# Designing a minibinder for an Aphanomyces haloacid dehalogenase

Target, a type II haloacid dehalogenase from Aphanomyces: MPSLENGIRGVTFDLDDTLWCGKETLRRAAQVFHEHLERSYPLITQSLFETTWASVMAASAMRDFTALRQDTLIKCARSVGYEQLDNVVATSMHTFLAARSSPVLFEGVERVLQRLQERQMRLGVITNGNCQRKYLPPILRGAFGDVWVAPDSSNGYSKPHRVLFERALSLLKLDASHVVHVGDDYICDITGAKAVGMRTIWITSDPVDASMYPDADAIVRSIAEIIAVLETWSNVKW

Starting binder: MSSEERREELKRKIKELIREMAEAFPDDPDAQKLARELLSALDEAESSDAYRRLYHYTKRAFRNFERALLA

A model of the two together, with the target as the first chain:
């Protein structure tokens, strides 16, 4: 079928600010993390943690925030005399990452993923963040399968670098011309995906002059609008 | 709206975003230094493309400072 060979067969998604509010999700995760510390390791006060975090950040060029949080926990635990450092780190990091990866989804996200699955689209994630697939709610974890691309701590590549997009295409087993990337960051998501030949949907609530953003094949205000874009590109109602 | 009016609106939007970033991180010397550098670059900018690049660079920088505070 020629139209099927020329149509979109895969969709990749950014996470923070595409499927959920990144700032609110991180704020809530930090709150849950400090409630855990207050209950289980009360000598590590929020004030102590934040002061130590600032010191760790100032001393490090690294921006692996999971590793920095672990280092901060170790330093805090040592300074107040906790002996079971492995347990402090393991239980506290689990609490943070589980909450960080359990967001309140934007309206329409579940319906969109469901519609894409009904159309047998191959779905994946390309993220620069530290959200972990294993902690996702089942609806999201099931939708993306094992197509999950994030910066590798060993090599440090992140969007808009082509390696992440190429890795996603390899896992999807699709040519770039059949995959659309959906994201909110024009440089990281849209210019990055366009550079490897993917189609692009830019999600932004800002009023924009589309002529200034040639790498965006479509511009929408919410995730809920992407089904209509795909219908238009394929000339098929879903 | 004329192209000059669109550029002036974008310039105002960028200046406000830089100000918001500086106000959100008043004790962060990197954020304060970057805010000053961005305001200087904005004053020197002479094209819609330069304003567009500054806008998105500023949004990314602001997000990065927020993530460092909340992470």

All structures and binding effects described here are computed, and only experiments could confirm them.

## Helices 1 and 3 opposite target residues 206–213

Round 1. What does R52->W, in binder helix 3, do to the starting design?

Prediction: The modelled interaction gets weaker. Arginine hydrogen-bonds to the backbone of target M212 and rests against target Y213. Tryptophan may be too bulky and rigid here, but the variant cannot be placed reliably, so its contacts are unknown. The start remains the running best.

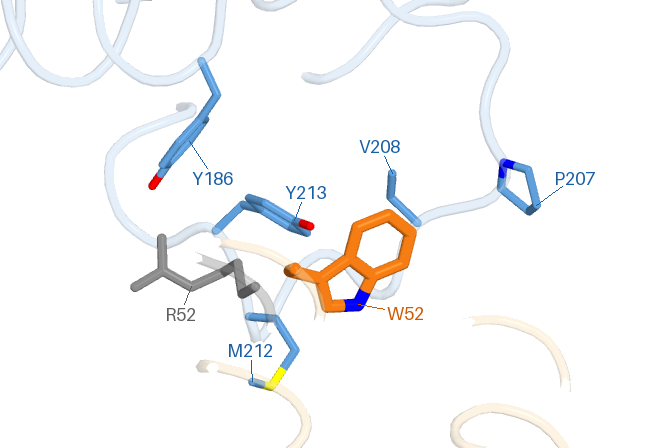
R52->W near target M212 and Y213, with the old side chain gray, the new one orange and target residues blue. Dashes in these pictures mark polar contacts in a single prediction; some don't hold up in repeat predictions, and the text doesn't count them.

Round 2. How does K13->I/Y55->F, spanning helices 1 and 3, fare?

Prediction: This is a poorer predicted binder and is dropped. Binder K13 only grazes target P207, while binder Y55 hydrogen-bonds to target D206. Phenylalanine lacks the hydroxyl for that bond, a plausible cause, although the new binding geometry is uncertain and either substitution could be responsible.

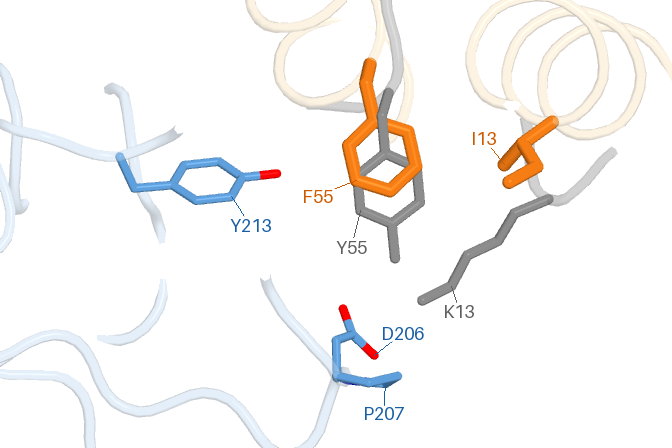
K13->I/Y55->F with target D206, P207 and Y213.

Round 3. What follows from L10->Q/S48->T, in the same two helices?

Prediction: Predicted affinity is about the same, and neither substitution is kept. Binder position 10 brushes target M212 as either leucine or glutamine. Threonine at binder position 48 gives up only serine's faint contact with that methionine.

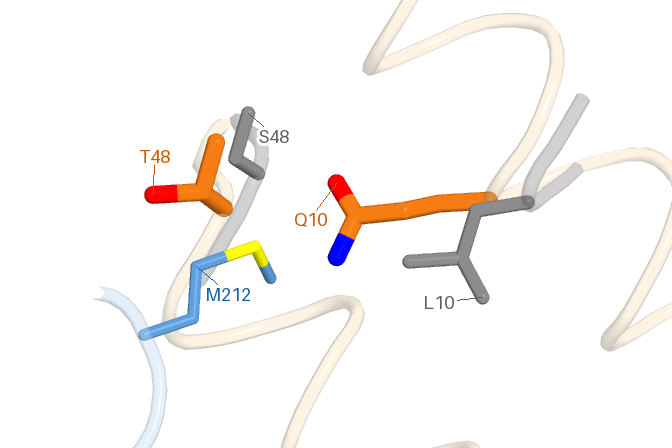
L10->Q/S48->T with target M212.

Round 4. What happens with R6->Y in helix 1?

Prediction: Predicted affinity increases greatly, making this the running best. Arginine forms a salt bridge with target D209. Tyrosine instead lies against target V208, D209, M212 and Y213, and hydrogen-bonds to Y213. A ring with a polar tip appears to suit this partly hydrophobic patch.

Elsewhere, binder S3 gains a hydrogen bond to target D209, binder S48 settles against target M212, and the salt bridge to target D206 passes from binder K59 to binder K13.

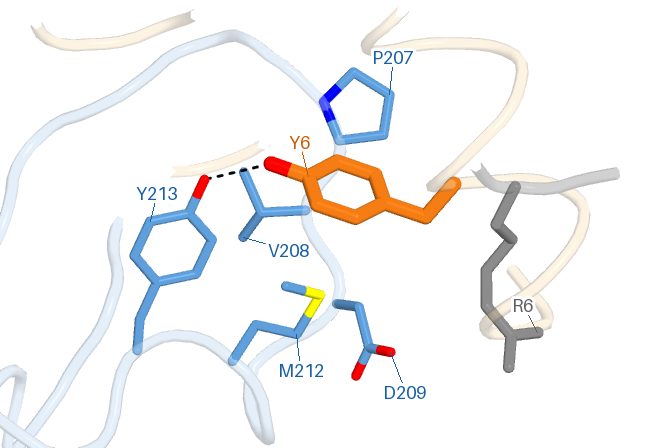
R6->Y among target V208, D209, M212 and Y213.

## Along helix 3

Round 5. How does R67->N, near the helix's C-terminal end, compare with the running best?

Prediction: The two are about level, so arginine stays. Its salt bridge to target D16 gives way to asparagine's light contact with target L26 and F65. New contacts may compensate: binder H56 meets target Y186, and binder A71 makes a backbone hydrogen bond with target N130.

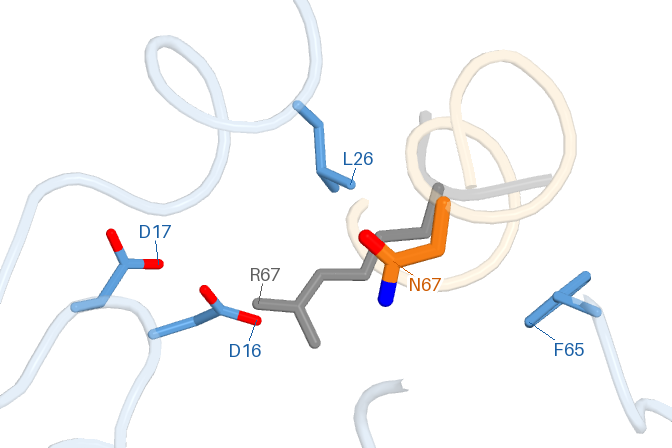
R67->N with target D16, D17, L26 and F65.

Round 6. What is the effect of R52->A, earlier in the helix?

Prediction: The variant is inferior by the score and is set aside. Alanine still touches target Y213 but loses arginine's packing and hydrogen bond with target M212, suggesting that a methyl group covers too little of this surface. Binder R63 also loses a salt bridge to target D185, while binder H56 gains contact with target Y186.

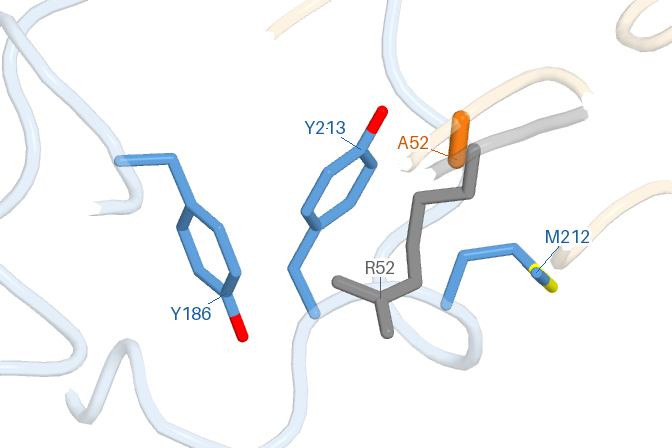
R52->A beside target Y186, M212 and Y213.

Round 7. What does L70->I do at the helix's tip?

Prediction: The modelled interaction hardly changes, and leucine stays. Both isomers rest on target L26 and make a backbone hydrogen bond with target R69. Isoleucine also reaches target R27, without evident benefit.

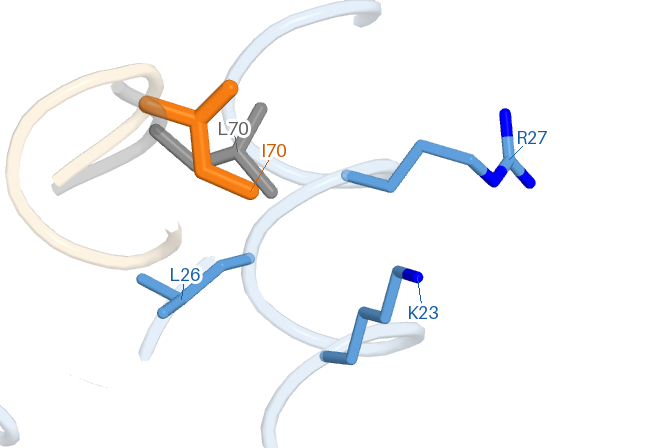
L70->I beside target K23, L26 and R27.

Round 8. How does S48->K/L70->A, at opposite ends of the helix, turn out?

Prediction: Predicted affinity decreases, so the running best stands. Lysine keeps serine's contact with target M212. Alanine only skims target L26, A30 and R69, losing leucine's packing and the backbone hydrogen bond. Binder S3 also loses its bond to target D209. Reduced hydrophobic contact at binder position 70 is a likely cost, though the lysine may contribute.

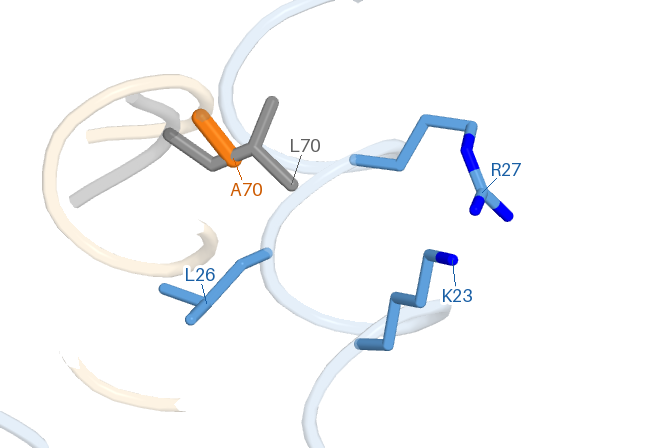
L70->A with target K23, L26 and R27.

Round 9. What about S48->F/L70->D at the same positions?

Prediction: The modelled interaction gets much weaker, and the pair is discarded. Phenylalanine still meets target M212. Aspartate touches target L26 and A30 and keeps the backbone bond with target R69, but a charge against nonpolar side chains is probably costly. Binder helix 1 also loses contacts with target D206, V208 and D209, so the effect cannot be assigned to aspartate alone.

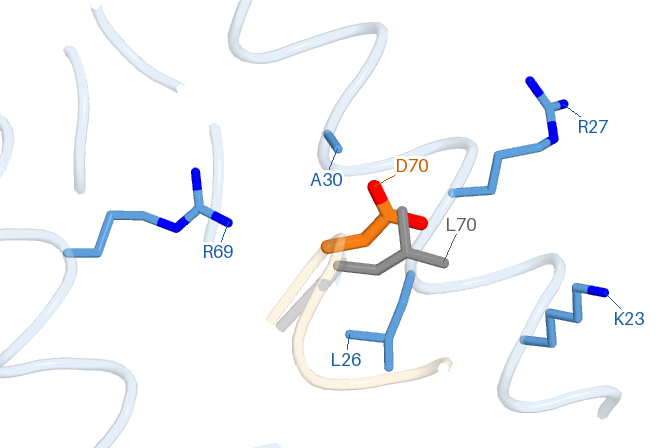
L70->D among target L26, R27, A30 and R69.

Round 10. Where does R52->V/A68->S, both in helix 3, leave the design?

Prediction: It is a better predicted binder, and both substitutions join the running best. Valine loses arginine's hydrogen bond but stays against both target M212 and Y213. It may offer a fit between undersized alanine and bulky tryptophan. Serine preserves binder position 68's backbone hydrogen bond with target W53.

Binder R60 takes over the salt bridge to target D185 from binder R63, while binder H56 and L70 gain contacts with target Y186 and R27, respectively. Neither substitution is tested alone, so their contributions remain unresolved.

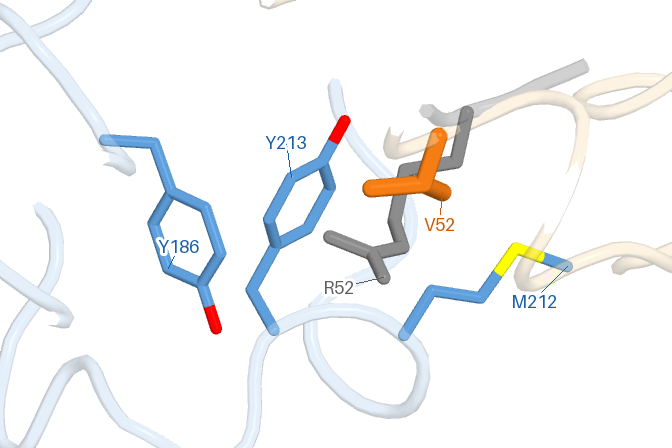
R52->V beside target Y186, M212 and Y213.

Round 11. What comes of Y55->N/N64->Q, along the same helix?

Prediction: Predicted affinity holds roughly steady, and the pair is not carried forward. Asparagine hydrogen-bonds to target D206 as tyrosine does, suggesting that a donor matters more here than a ring. Glutamine brushes target F65 from a position that had no stable contact. Helix 1 trades some contacts for others, and binder H56 loses its hydrogen bond to target Y213.

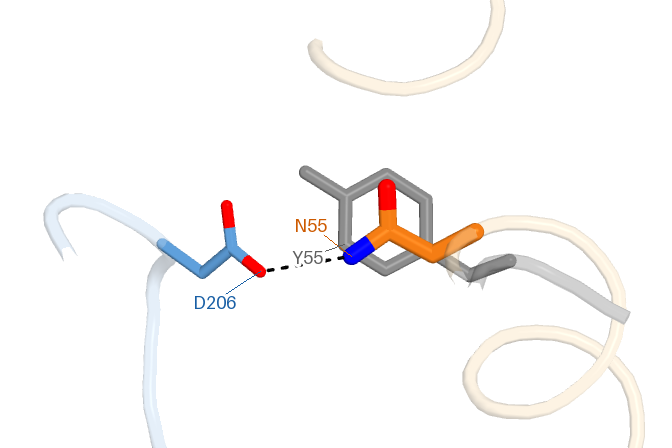
Y55->N with target D206.

## The two ends of the interface

Round 12. How does the design respond to L10->F/R67->M, in helices 1 and 3?

Prediction: It becomes a poorer predicted binder, and neither substitution is kept. Binder position 10 still only grazes target Y213. Methionine retains arginine's packing against target G22 and L26 but loses its salt bridges to target D16 and D17. Since asparagine is tolerated there in round 5, lost charge may not be the explanation. Helix 1 could matter too: binder Y6 loses packing against target V208 and Y213, and binder S3 loses its bond to target D209.

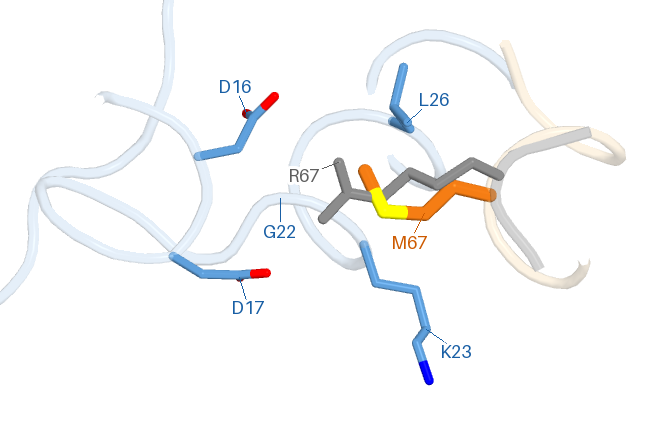
R67->M with target D16, D17, G22 and L26.

Round 13. What does S2->T/A71->M do in the binder's terminal loops?

Prediction: The variant is superior by the score and becomes the running best. Threonine, like serine, scarcely reaches target D209. Methionine keeps alanine's contact with target F65 and adds target L26, while the backbone hydrogen bond moves from target R69 to N130. A longer nonpolar side chain spanning this hydrophobic patch is a plausible explanation, though its effect is not isolated.

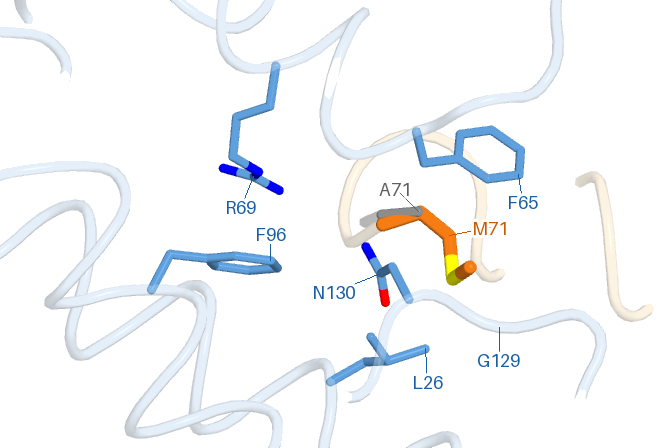
A71->M among target L26, F65, R69 and N130.

## The middle of helix 3

Round 14. What is the result of L54->A?

Prediction: Predicted affinity decreases sharply, so leucine stays. Neither residue makes a stable target contact, and binder E66 even gains one with target K23, so the contacts do not explain the result. Leucine may support the binder's own fold.

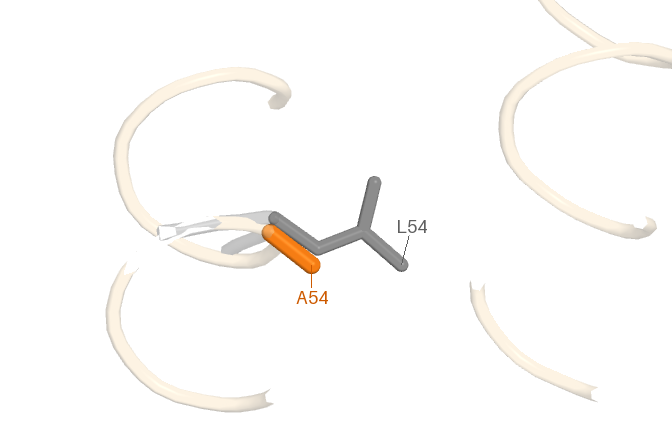
L54->A, with no target residue close enough to be drawn.

Round 15. How does R53->V/R63->K compare?

Prediction: The modelled interaction is about as strong as before, leaving the running best unchanged. Binder position 53 only skims target I187 either way. Lysine reproduces arginine's salt bridges to target D17 and D184, suggesting that either positive side chain serves.

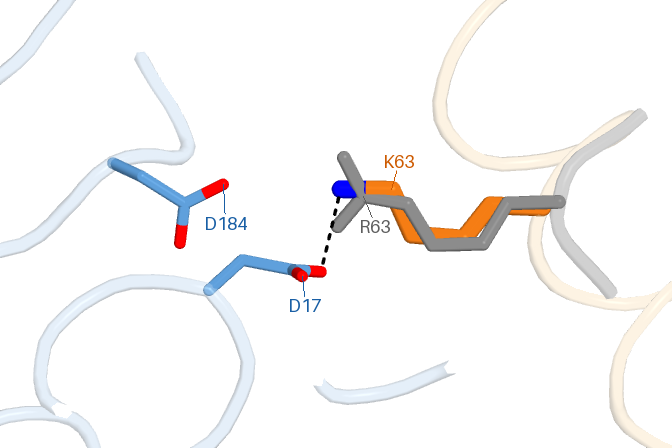
R63->K with target D17 and D184.

## What this target wants from a binder

The overall best, a far better predicted binder than the start, carries S2->T/R6->Y/R52->V/A68->S/A71->M: MTSEEYREELKRKIKELIREMAEAFPDDPDAQKLARELLSALDEAESSDAYVRLYHYTKRAFRNFERSLLM

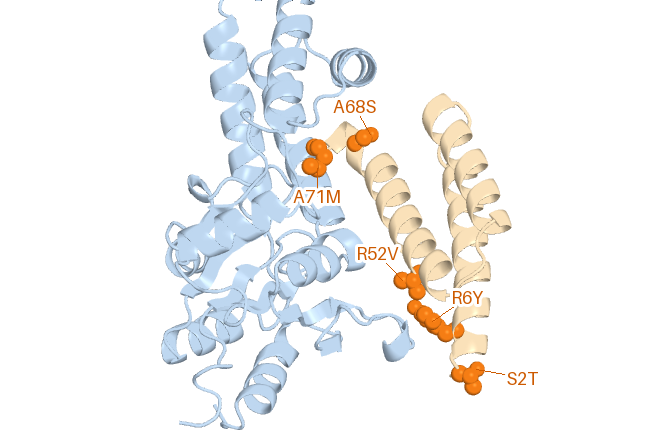
The whole final complex, with the target pale blue, the binder pale orange and side chains that differ from the start as orange spheres.

The predictions favor hydrophobic packing at both ends of the interface. Around target M212 and Y213, the clearest preference is tyrosine at binder position 6, accompanied by valine at 52 and histidine at 56, which is never varied. Around target L26 and F65, they favor leucine or isoleucine at binder position 70 and methionine at 71. Support for binder V52 and M71 comes only from paired substitutions.

Between these patches, the target's aspartates appear to suit positive or hydrogen-bonding partners: arginine or lysine at binder position 63, and a donor such as tyrosine or asparagine at 55. Binder K59, R60 and R67 add salt bridges, although position 67 tolerates asparagine.

The predictions argue against tryptophan or alanine at binder position 52 and, less certainly, alanine or aspartate at 70 or large residues at 48. They also favor keeping binder L54, despite its lack of stable contact with the target.